# An antibody Fv against the UPF0434 protein HMPREF9336_01480

A glutamate on a target helix stood out in the starting complex, where it met CDR-L1, CDR-L2 and even the VL framework. The target was the UPF0434 protein HMPREF9336_01480 from Actinomycetota, and the binder was an antibody Fv. All structures and effects on binding were predicted by a model, not measured.

Target sequence: MAIDAKLLEILACPQDHGPLLYVADELLYNPRLRVAYPVENGLPVLLADHARAVDEAEHEKILATAQQ

Starting design: VH: EVQLVQSGAEVKKPGSSVKVSCKASGGTFSKNTTSWVRQAPGQGLEWMGGILLKRGITNYAQKFQGRVTITADESTSTAYMELSSLRSEDTAVYYCARKSSKPGAVMIWGQGTLVTVSS VL: NFMLTQPHSVSESPGKTVTISCTRSSGGGKFRLVYWYQQRPGSAPTTVIYRVDERTSGVPDRFSGSIDSSSNSASLTISGLKTEDEADYYCQSHKVVMPAEVFGGGTKLTVL

Co-folded model of the target and the binder:
């Protein structure tokens, strides 16, 4: 399930309060801190303890697909 | 209600440094990004940089890179901004502002600290 | 990299409605997480709107905020204008990839 576009306008990273990239309907990504949060059945899991680190290779792939 | 209390006004000579403090009182802010924003007389708000208090990660506007240092003491909920090599155009009111990670994610502003740079 | 553009000034009579725009220049992705600050003369800014459309505690419901993604703009709307609403208003957003905040130039609201 996908997150609604209007919801994305207000979603903020629980760590730095900044915007998140929505990736492949599966992840909400903070490119500043390089952490990703899962999306489960269209529901963002925005908990700092559920964040996973994103390495340089995945970061570059995400930014390439999220261009525009 | 949480308030941000800043250190008092300062008069400085060109070439010196100033360090402004920003302490949260009221005790309900548990996680914060602290931003530093200045306003020269008659001008708009200008972002200088910020710190993510819990992780100690700092970010600076390019204009101030190399002159500004932002630090924090998480145990006292206090952030600090130090601006070096002061010039007359640094005369401004310096504000801190903090956002929380709670659902309200609201930005609370300090009262401002006037820094006057004159010879 | 982007800028936020606001009209320099707007004016309207008490009881009327005013809209203050905040237009994002090209680049930098989608317009998200807009904040609105009110600054009365001689005072620190206060937050009136956070996360696009949420009012800070104590802010009357005649203040509202929105984003129009098609025009890449945000708006602060104040209905039932009162003389105490006369202030400078700033929009603010965040860059997405870079950890930087961006402020609009500010709008002076004159009530009558």
């Amino acid at each position: 399930m996908a997150i609604d576009a209007k919801l994305l306008e207000i979603l903020a990273c629980p760590q730095d309060h900044g915007p998140l990239l929505y990736v492949a309907d599966e992840l909400l990504y903070n490119p500043r801190l390089r952490v990703a949060y899962p999306v489960e059945n269209g529901l963002p899991v925005l908990l700092a303890d559920h964040a996973r680190a994103v390495d340089e290779a995945e970061h570059e792939k995400i930014l390439a697909t999220a261009q525009q | 209600e949480v308030q941000l209390v800043q250190s008092g006004a300062e008069v400085k000579k060109p070439g010196s440094s100033v360090k402004v403090s920003c302490k949260a009182s009221g005790g309900t802010f548990s996680k914060n990004t602290t931003s530093w924003v200045r306003q020269a007389p008659g001008q708009g708000l200008e972002w200088m940089g910020g710190i993510l208090l819990k992780r100690g990660i700092t970010n600076y506007a390019q204009k101030f890179q190399g002159r500004v240092t932002i630090t924090a003491d998480e145990s006292t909920s206090t952030a600090y901004m130090e601006l070096s090599s002061l010039r007359s155009e640094d005369t401004a009111v310096y504000y801190c502002a903090r956002k929380s990670s709670k659902p309200g994610a609201v930005m609370i502003w300090g009262q401002g600290t006037l820094v006057t740079v004159s010879s | 990299n982007f800028m936020l553009t606001q009209p320099h000034s707007v004016s309207e009579s008490p009881g009327k409605t005013v809209t203050i725009s905040c237009t994002r220049s090209s680049g930098g992705g989608k317009f998200r997480l807009v904040y609105w600050y009110q600054q009365r003369p001689g005072s620190a800014p206060t937050t009136v709107i956070y996360r696009v459309d949420e009012r800070t505690s104590g802010v009357p419901d005649r203040f509202s905020g929105s984003i129009d993604s098609s025009s890449n703009s945000a708006s602060l709307t104040i209905s039932g204008l009162k003389t105490e609403d006369e202030a400078d208003y700033y929009c603010q957003s965040h860059k997405v990839v870079m950890p930087a905040e961006v402020f609009g130039g500010g709008t002076k609201l004159t009530v009558l």

Numbering is sequential along each chain and follows no antibody scheme. Binder residues are marked VH or VL; all others belong to the target.

## VH and CDR-L1 along target residues 8–20

The first mutant, VH K99W, replaced a CDR-H3 lysine that lay against target H17. It greatly underperformed the starting design in silico. The model could not place it reliably, perhaps because a rigid indole did not fit where the flexible lysine had.

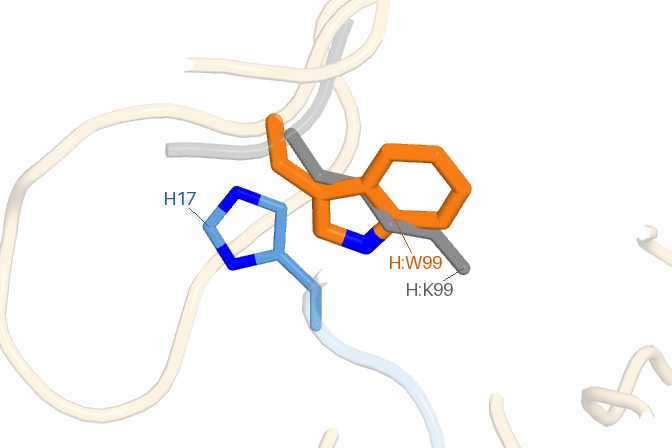
VH K99W overlaid on the starting pose near target H17, with the old side chain gray, the new one orange and the target blue. Here and below, any dashes link polar atoms that lie close in one sampled model; the discussion ignores those that don't recur across predictions.

VH R55V, VH S100N and VL R32L came together. VH R55 had hydrogen-bonded to Q15, VH S100 had grazed H17, and VL R32 had contacted L8 and E9 while bonding to the L20 backbone. By the model, binding became far less likely. No dependable pose emerged, possibly because aliphatic side chains could not replace the arginines' hydrogen bonds.

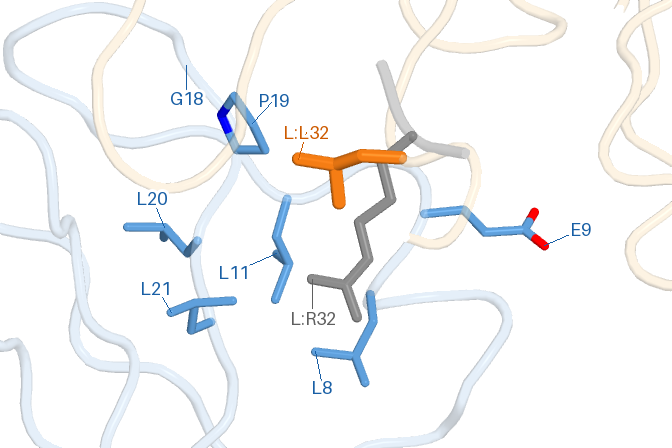
VL R32L overlaid on the starting pose near target L8, E9 and L20.

VL F31R changed a CDR-L1 phenylalanine that only brushed E9. This mutant outperformed the start in silico and became the current lead. The arginine lay against L8, E9 and P19 and hydrogen-bonded to the L20 backbone, a polar anchor unavailable to phenylalanine that probably explained the gain. The pose also shifted: VL R32 left L8, VH L52 left D16, and VH R55 traded its Q15 bond for one to the target R32 backbone.

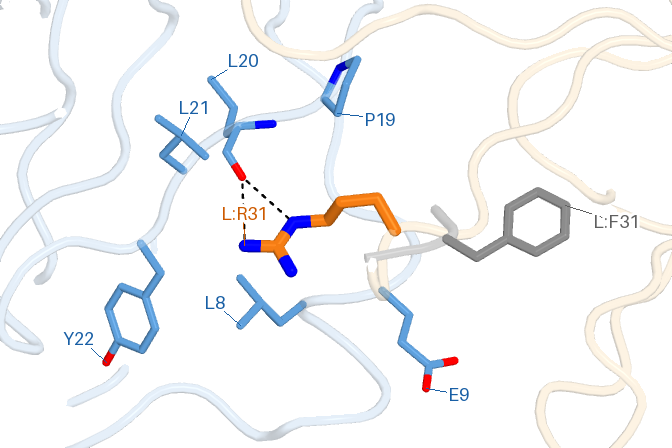
VL F31R with target L8, E9, P19 and L20.

Next door, VL R32Q altered an arginine that rested on E9 and shared a backbone-to-backbone hydrogen bond with it. The model judged it much less likely to bind than the current lead and found no reliable pose. The contacts did not explain this, since glutamine could make the same backbone bond.

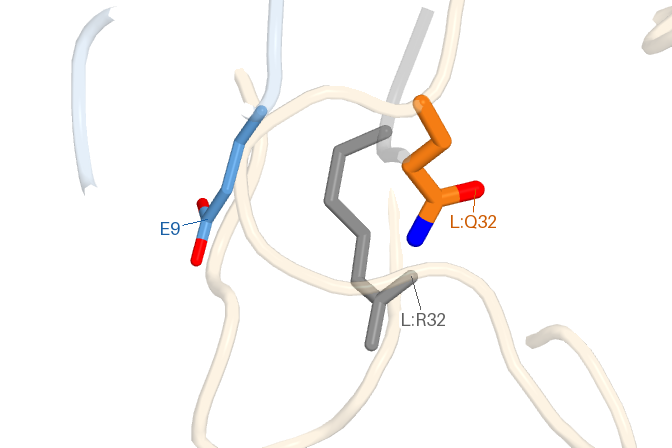
VL R32Q overlaid on the lead's pose beside target E9.

Another mutant combined VH S101G, VL R31K and VL R51Y. The serine had skimmed P14, Q15 and H17, VL R31 had held the L20 backbone, and VL R51 had touched A12. It underperformed badly in silico. Its placement was uncertain; lysine may have been a poor substitute for arginine's broad guanidinium, though that mutation was not isolated.

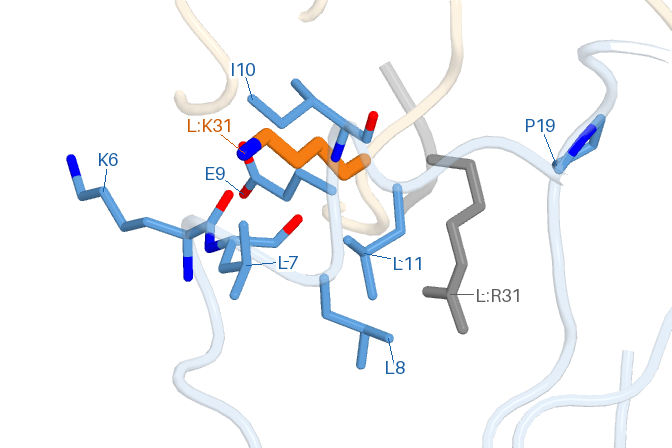
VL R31K overlaid on the lead's pose near target L8, E9 and P19.

VH K99W was then tried on the current lead, where the lysine lay against D16. Predicted binding again became far less likely. The lack of a settled pose in both backgrounds suggested that tryptophan suited this loop poorly.

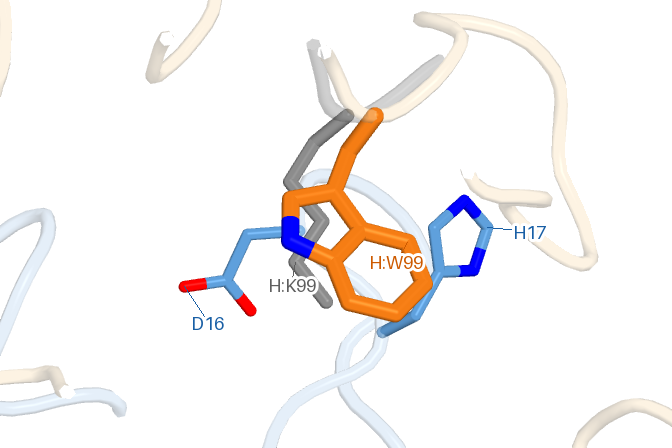
VH K99W overlaid on the lead's pose near target D16 and H17.

## The CDRs around target Q15, P19 and R32

VL R32Y, VL K95L and VL V96I changed, respectively, an E9 contact, a lysine at the fringe of P19 and target R32, and a valine on P19 and L21 whose backbone bonded to target R32. The combination fell far short of the current lead in silico. No pose was trustworthy, but the loss of VL R32 was a plausible cause, given the glutamine result.

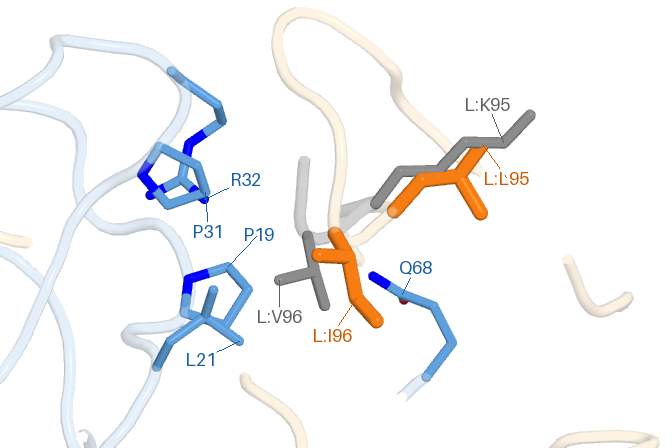
VL V96I and VL K95L overlaid on the lead's pose near target P19, L21 and R32.

VH R55Y was joined by VL R32Q, VL H94Y and VL V97T. The old residues had met target R32 through R34, E9, G18 and P19, and P31 and L63, in that order. This mutant was much less likely to bind, by the model. It lacked a reliable pose, for which VL R32Q alone may have sufficed.

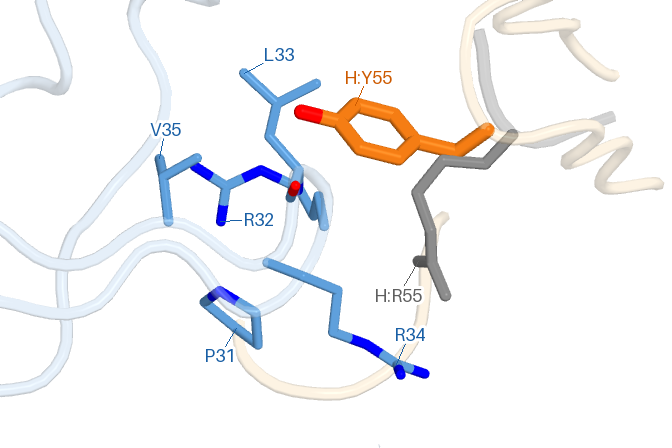
VH R55Y overlaid on the lead's pose near target R32, L33 and R34.

VH N32P, VH K99L and VH V106T accompanied the reversion VL R31F. The VH residues had contacted Q15, D16 and H17, respectively, and the arginine had bonded to L20. In silico, the set underperformed by a wide margin. The model settled on no pose, perhaps because both chains lost hydrogen-bond donors to the target backbone.

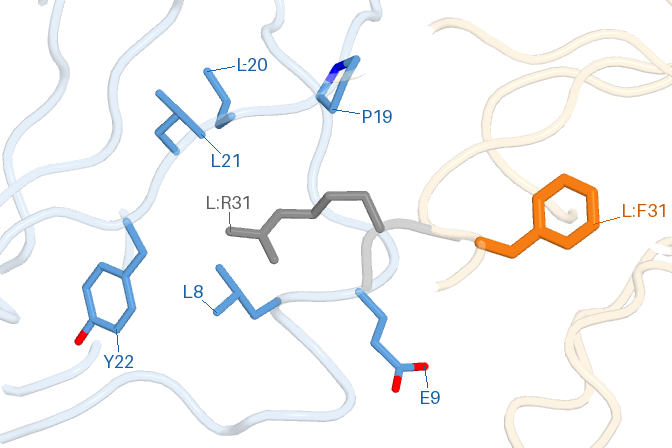
VL R31F overlaid on the lead's pose near target L8, E9, P19 and L20.

VH N32K, VH R55W and VL H94I replaced side chains bonded to the backbones of target Q15 and R32, plus the histidine over G18 and P19. Modelled binding was far less likely. Without a credible pose the cause stayed open, although added bulk in VH or loss of the histidine could have contributed.

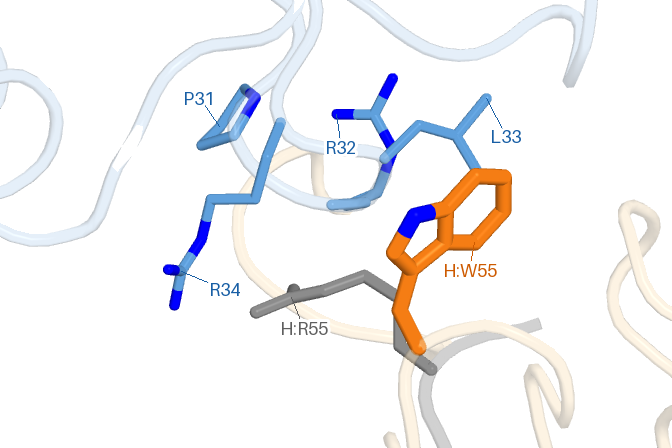
VH R55W overlaid on the lead's pose near target P31, R32, L33 and R34.

The next mutant carried VH K31N, VH N32A, VL K95D and VL V96L. Both lysines had made only glancing contact, while the asparagine had bonded to the Q15 backbone and the valine had covered P19 and L21. It outperformed the current lead in silico and replaced it.

VH N31 now hydrogen-bonded to D49, the VL D95 backbone bonded to target R32, and VL L96 kept the valine's contacts. VH A32 gave up the Q15 bond, but VH T33 gained bonds to that backbone, and VH R55 left target R32 and the like-charged R34. Better seating of CDR-H1 and less charge repulsion may both have helped, though no mutation could be credited alone.

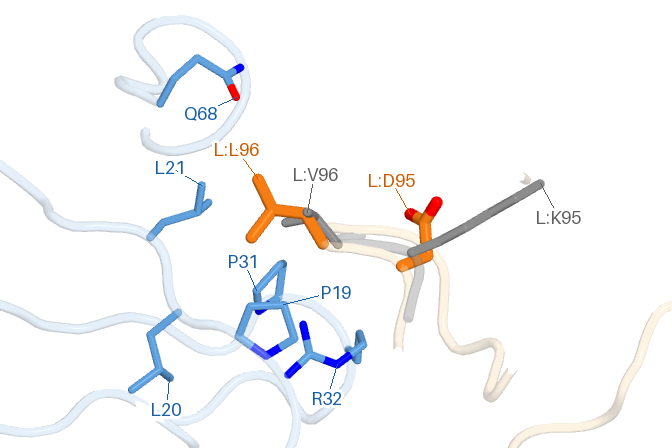
VL V96L and VL K95D with target P19, L21 and R32.

## CDR-H1 near target D49 and VL around target L21

VH N31F, VL R31N and VL R51F altered residues hydrogen-bonded to D49, to the L20 and Q68 backbones, and to the I10 backbone, respectively. The mutant heavily underperformed in silico. It could not be placed with confidence, plausibly because phenylalanine side chains form no such bonds and asparagine lacks arginine's reach.

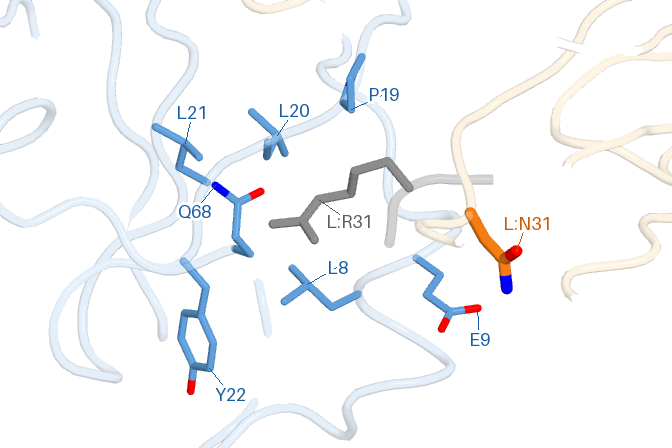
VL R31N overlaid on the lead's pose near target E9, P19, L20 and Q68.

VH T34S, VL K30R and VL V97Y changed a threonine with no lasting target contact, a lysine grazing E9, and a valine on P31 and L63. By the model this mutant was more likely to bind, and it became the current lead. The tyrosine lay on L21 and L63, while the other two residues gained no contacts. Elsewhere, VH N31 bonded to the A48 backbone and VL D95 lost its bond to target R32. Aromatic cover of the leucines was a plausible reason, but was not tested alone.

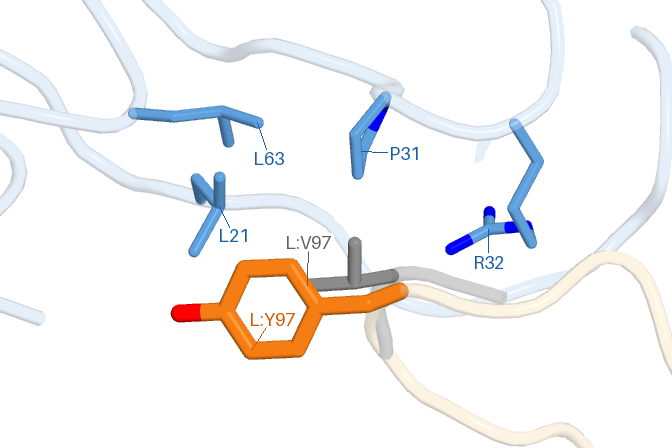
VL V97Y with target L21, P31, R32 and L63.

VH L52V and VL L33I were paired with the reversion VL Y97V. VH L52 had touched target Q15 and L33, VL L33 had nestled among I10, L11, A12, G18 and P19, and the tyrosine had covered L21 and L63. The result greatly underperformed in silico. VH V52 lost Q15, VL I33 lost L11 and G18, and VL V97 reached only P31, suggesting that these β-branched residues filled the surface less well.

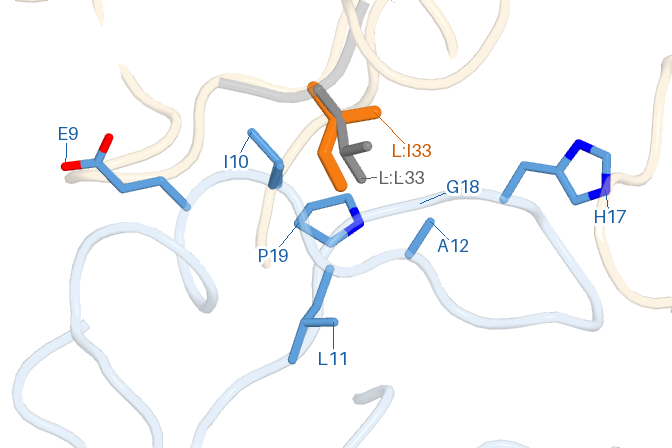
VL L33I with target I10, L11, A12, G18 and P19.

## Both chains at the target's Q15–P19 loop

VH T33P, VH R55S, VL R31E and VL L96R were made together. The threonine had bonded to the Q15 backbone, VH R55 had been peripheral, VL R31 had anchored L20, and the leucine had spanned P19 through L21. Binding became much less likely in the model. VH P33 kept only D16, VH S55 had no stable contact, VL E31 kept only P19, and VL R96 exchanged P19 and L20 for Q68. Proline's missing amide hydrogen and a new negative charge near E9 were likely liabilities.

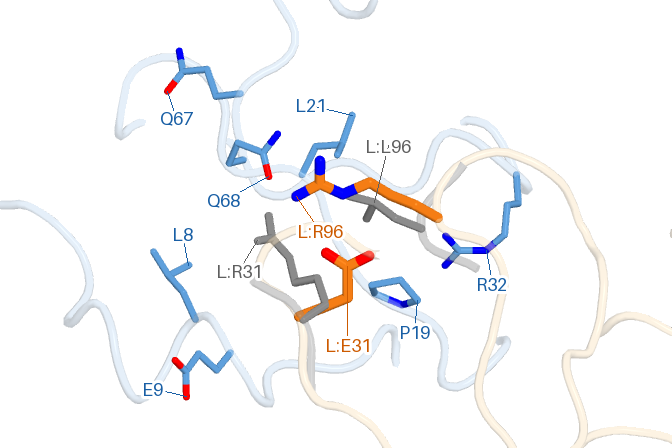
VL L96R and VL R31E with target E9, P19, L21, R32 and Q68.

VL H94A truncated a histidine that bonded to the D16 backbone and lay across H17, G18 and P19. It underperformed sharply in silico. Alanine merely brushed P19, and CDR-H1 lost contacts with Q15 and A48; a new salt bridge from VL R30 to E9 did not compensate. The imidazole probably helped seat the loop against both chains.

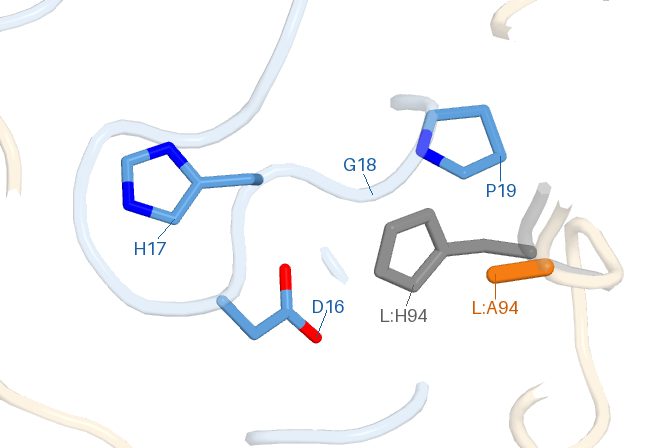
VL H94A with target D16, H17, G18 and P19.

VH I57R, VH K99I, VL L33G and VL H94E replaced an isoleucine skimming target L33, a lysine and a histidine both bonded to the D16 backbone, and the leucine between I10 and P19. The model rated this mutant far less likely to bind. No firm pose remained, possibly reflecting lost packing and a carboxylate placed near D16.

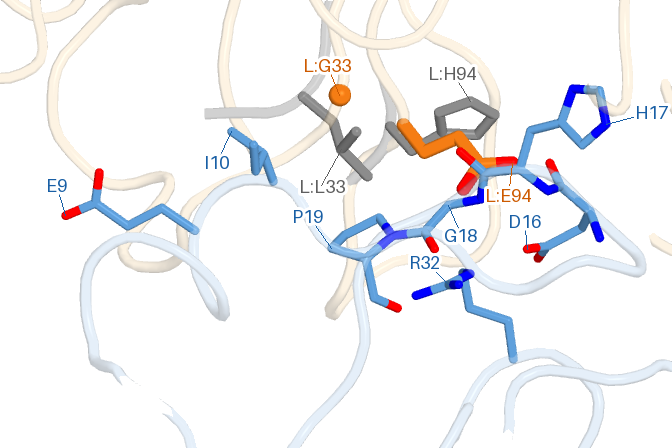
VL L33G and VL H94E overlaid on the lead's pose near target I10, D16, H17 and P19.

## The whole interface

The best design carried K31N, N32A and T34S in VH, and K30R, F31R, K95D, V96L and V97Y in VL. It far outperformed the start in silico, with a confidently predicted interface.

Final design: VH: EVQLVQSGAEVKKPGSSVKVSCKASGGTFSNATSSWVRQAPGQGLEWMGGILLKRGITNYAQKFQGRVTITADESTSTAYMELSSLRSEDTAVYYCARKSSKPGAVMIWGQGTLVTVSS VL: NFMLTQPHSVSESPGKTVTISCTRSSGGGRRRLVYWYQQRPGSAPTTVIYRVDERTSGVPDRFSGSIDSSSNSASLTISGLKTEDEADYYCQSHDLYMPAEVFGGGTKLTVL

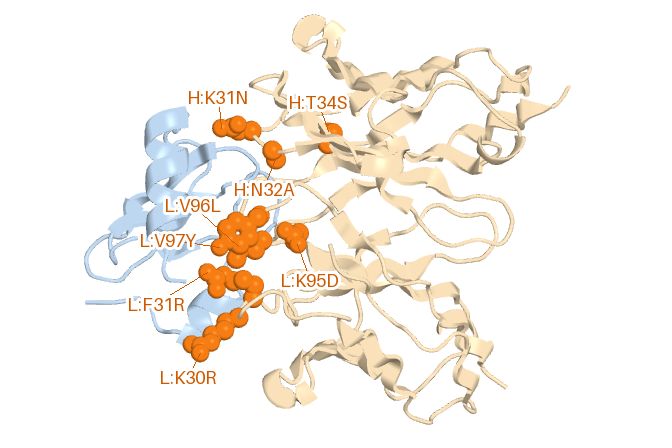
The final complex, with the target pale blue, the binder pale orange and side chains that differ from the start as orange spheres.

The predictions favored a binder that hydrogen-bonded to the target backbone from E9 to L20 and covered the neighboring hydrophobic surface. Single mutations supported arginine at VL 31 for L20, arginine at VL 32 beside E9, and histidine at VL 94 and lysine at VH 99 against D16 and H17. Combined mutations pointed less firmly to leucine at VL 33, VL 96 and VH 52, tyrosine at VL 97, and small polar residues at VH 31 and VH 33. The model disfavored tryptophan at VH 99, glutamine at VL 32 and alanine at VL 94 and, within combinations only, proline in CDR-H1 and acidic side chains at VL 31 or VL 94.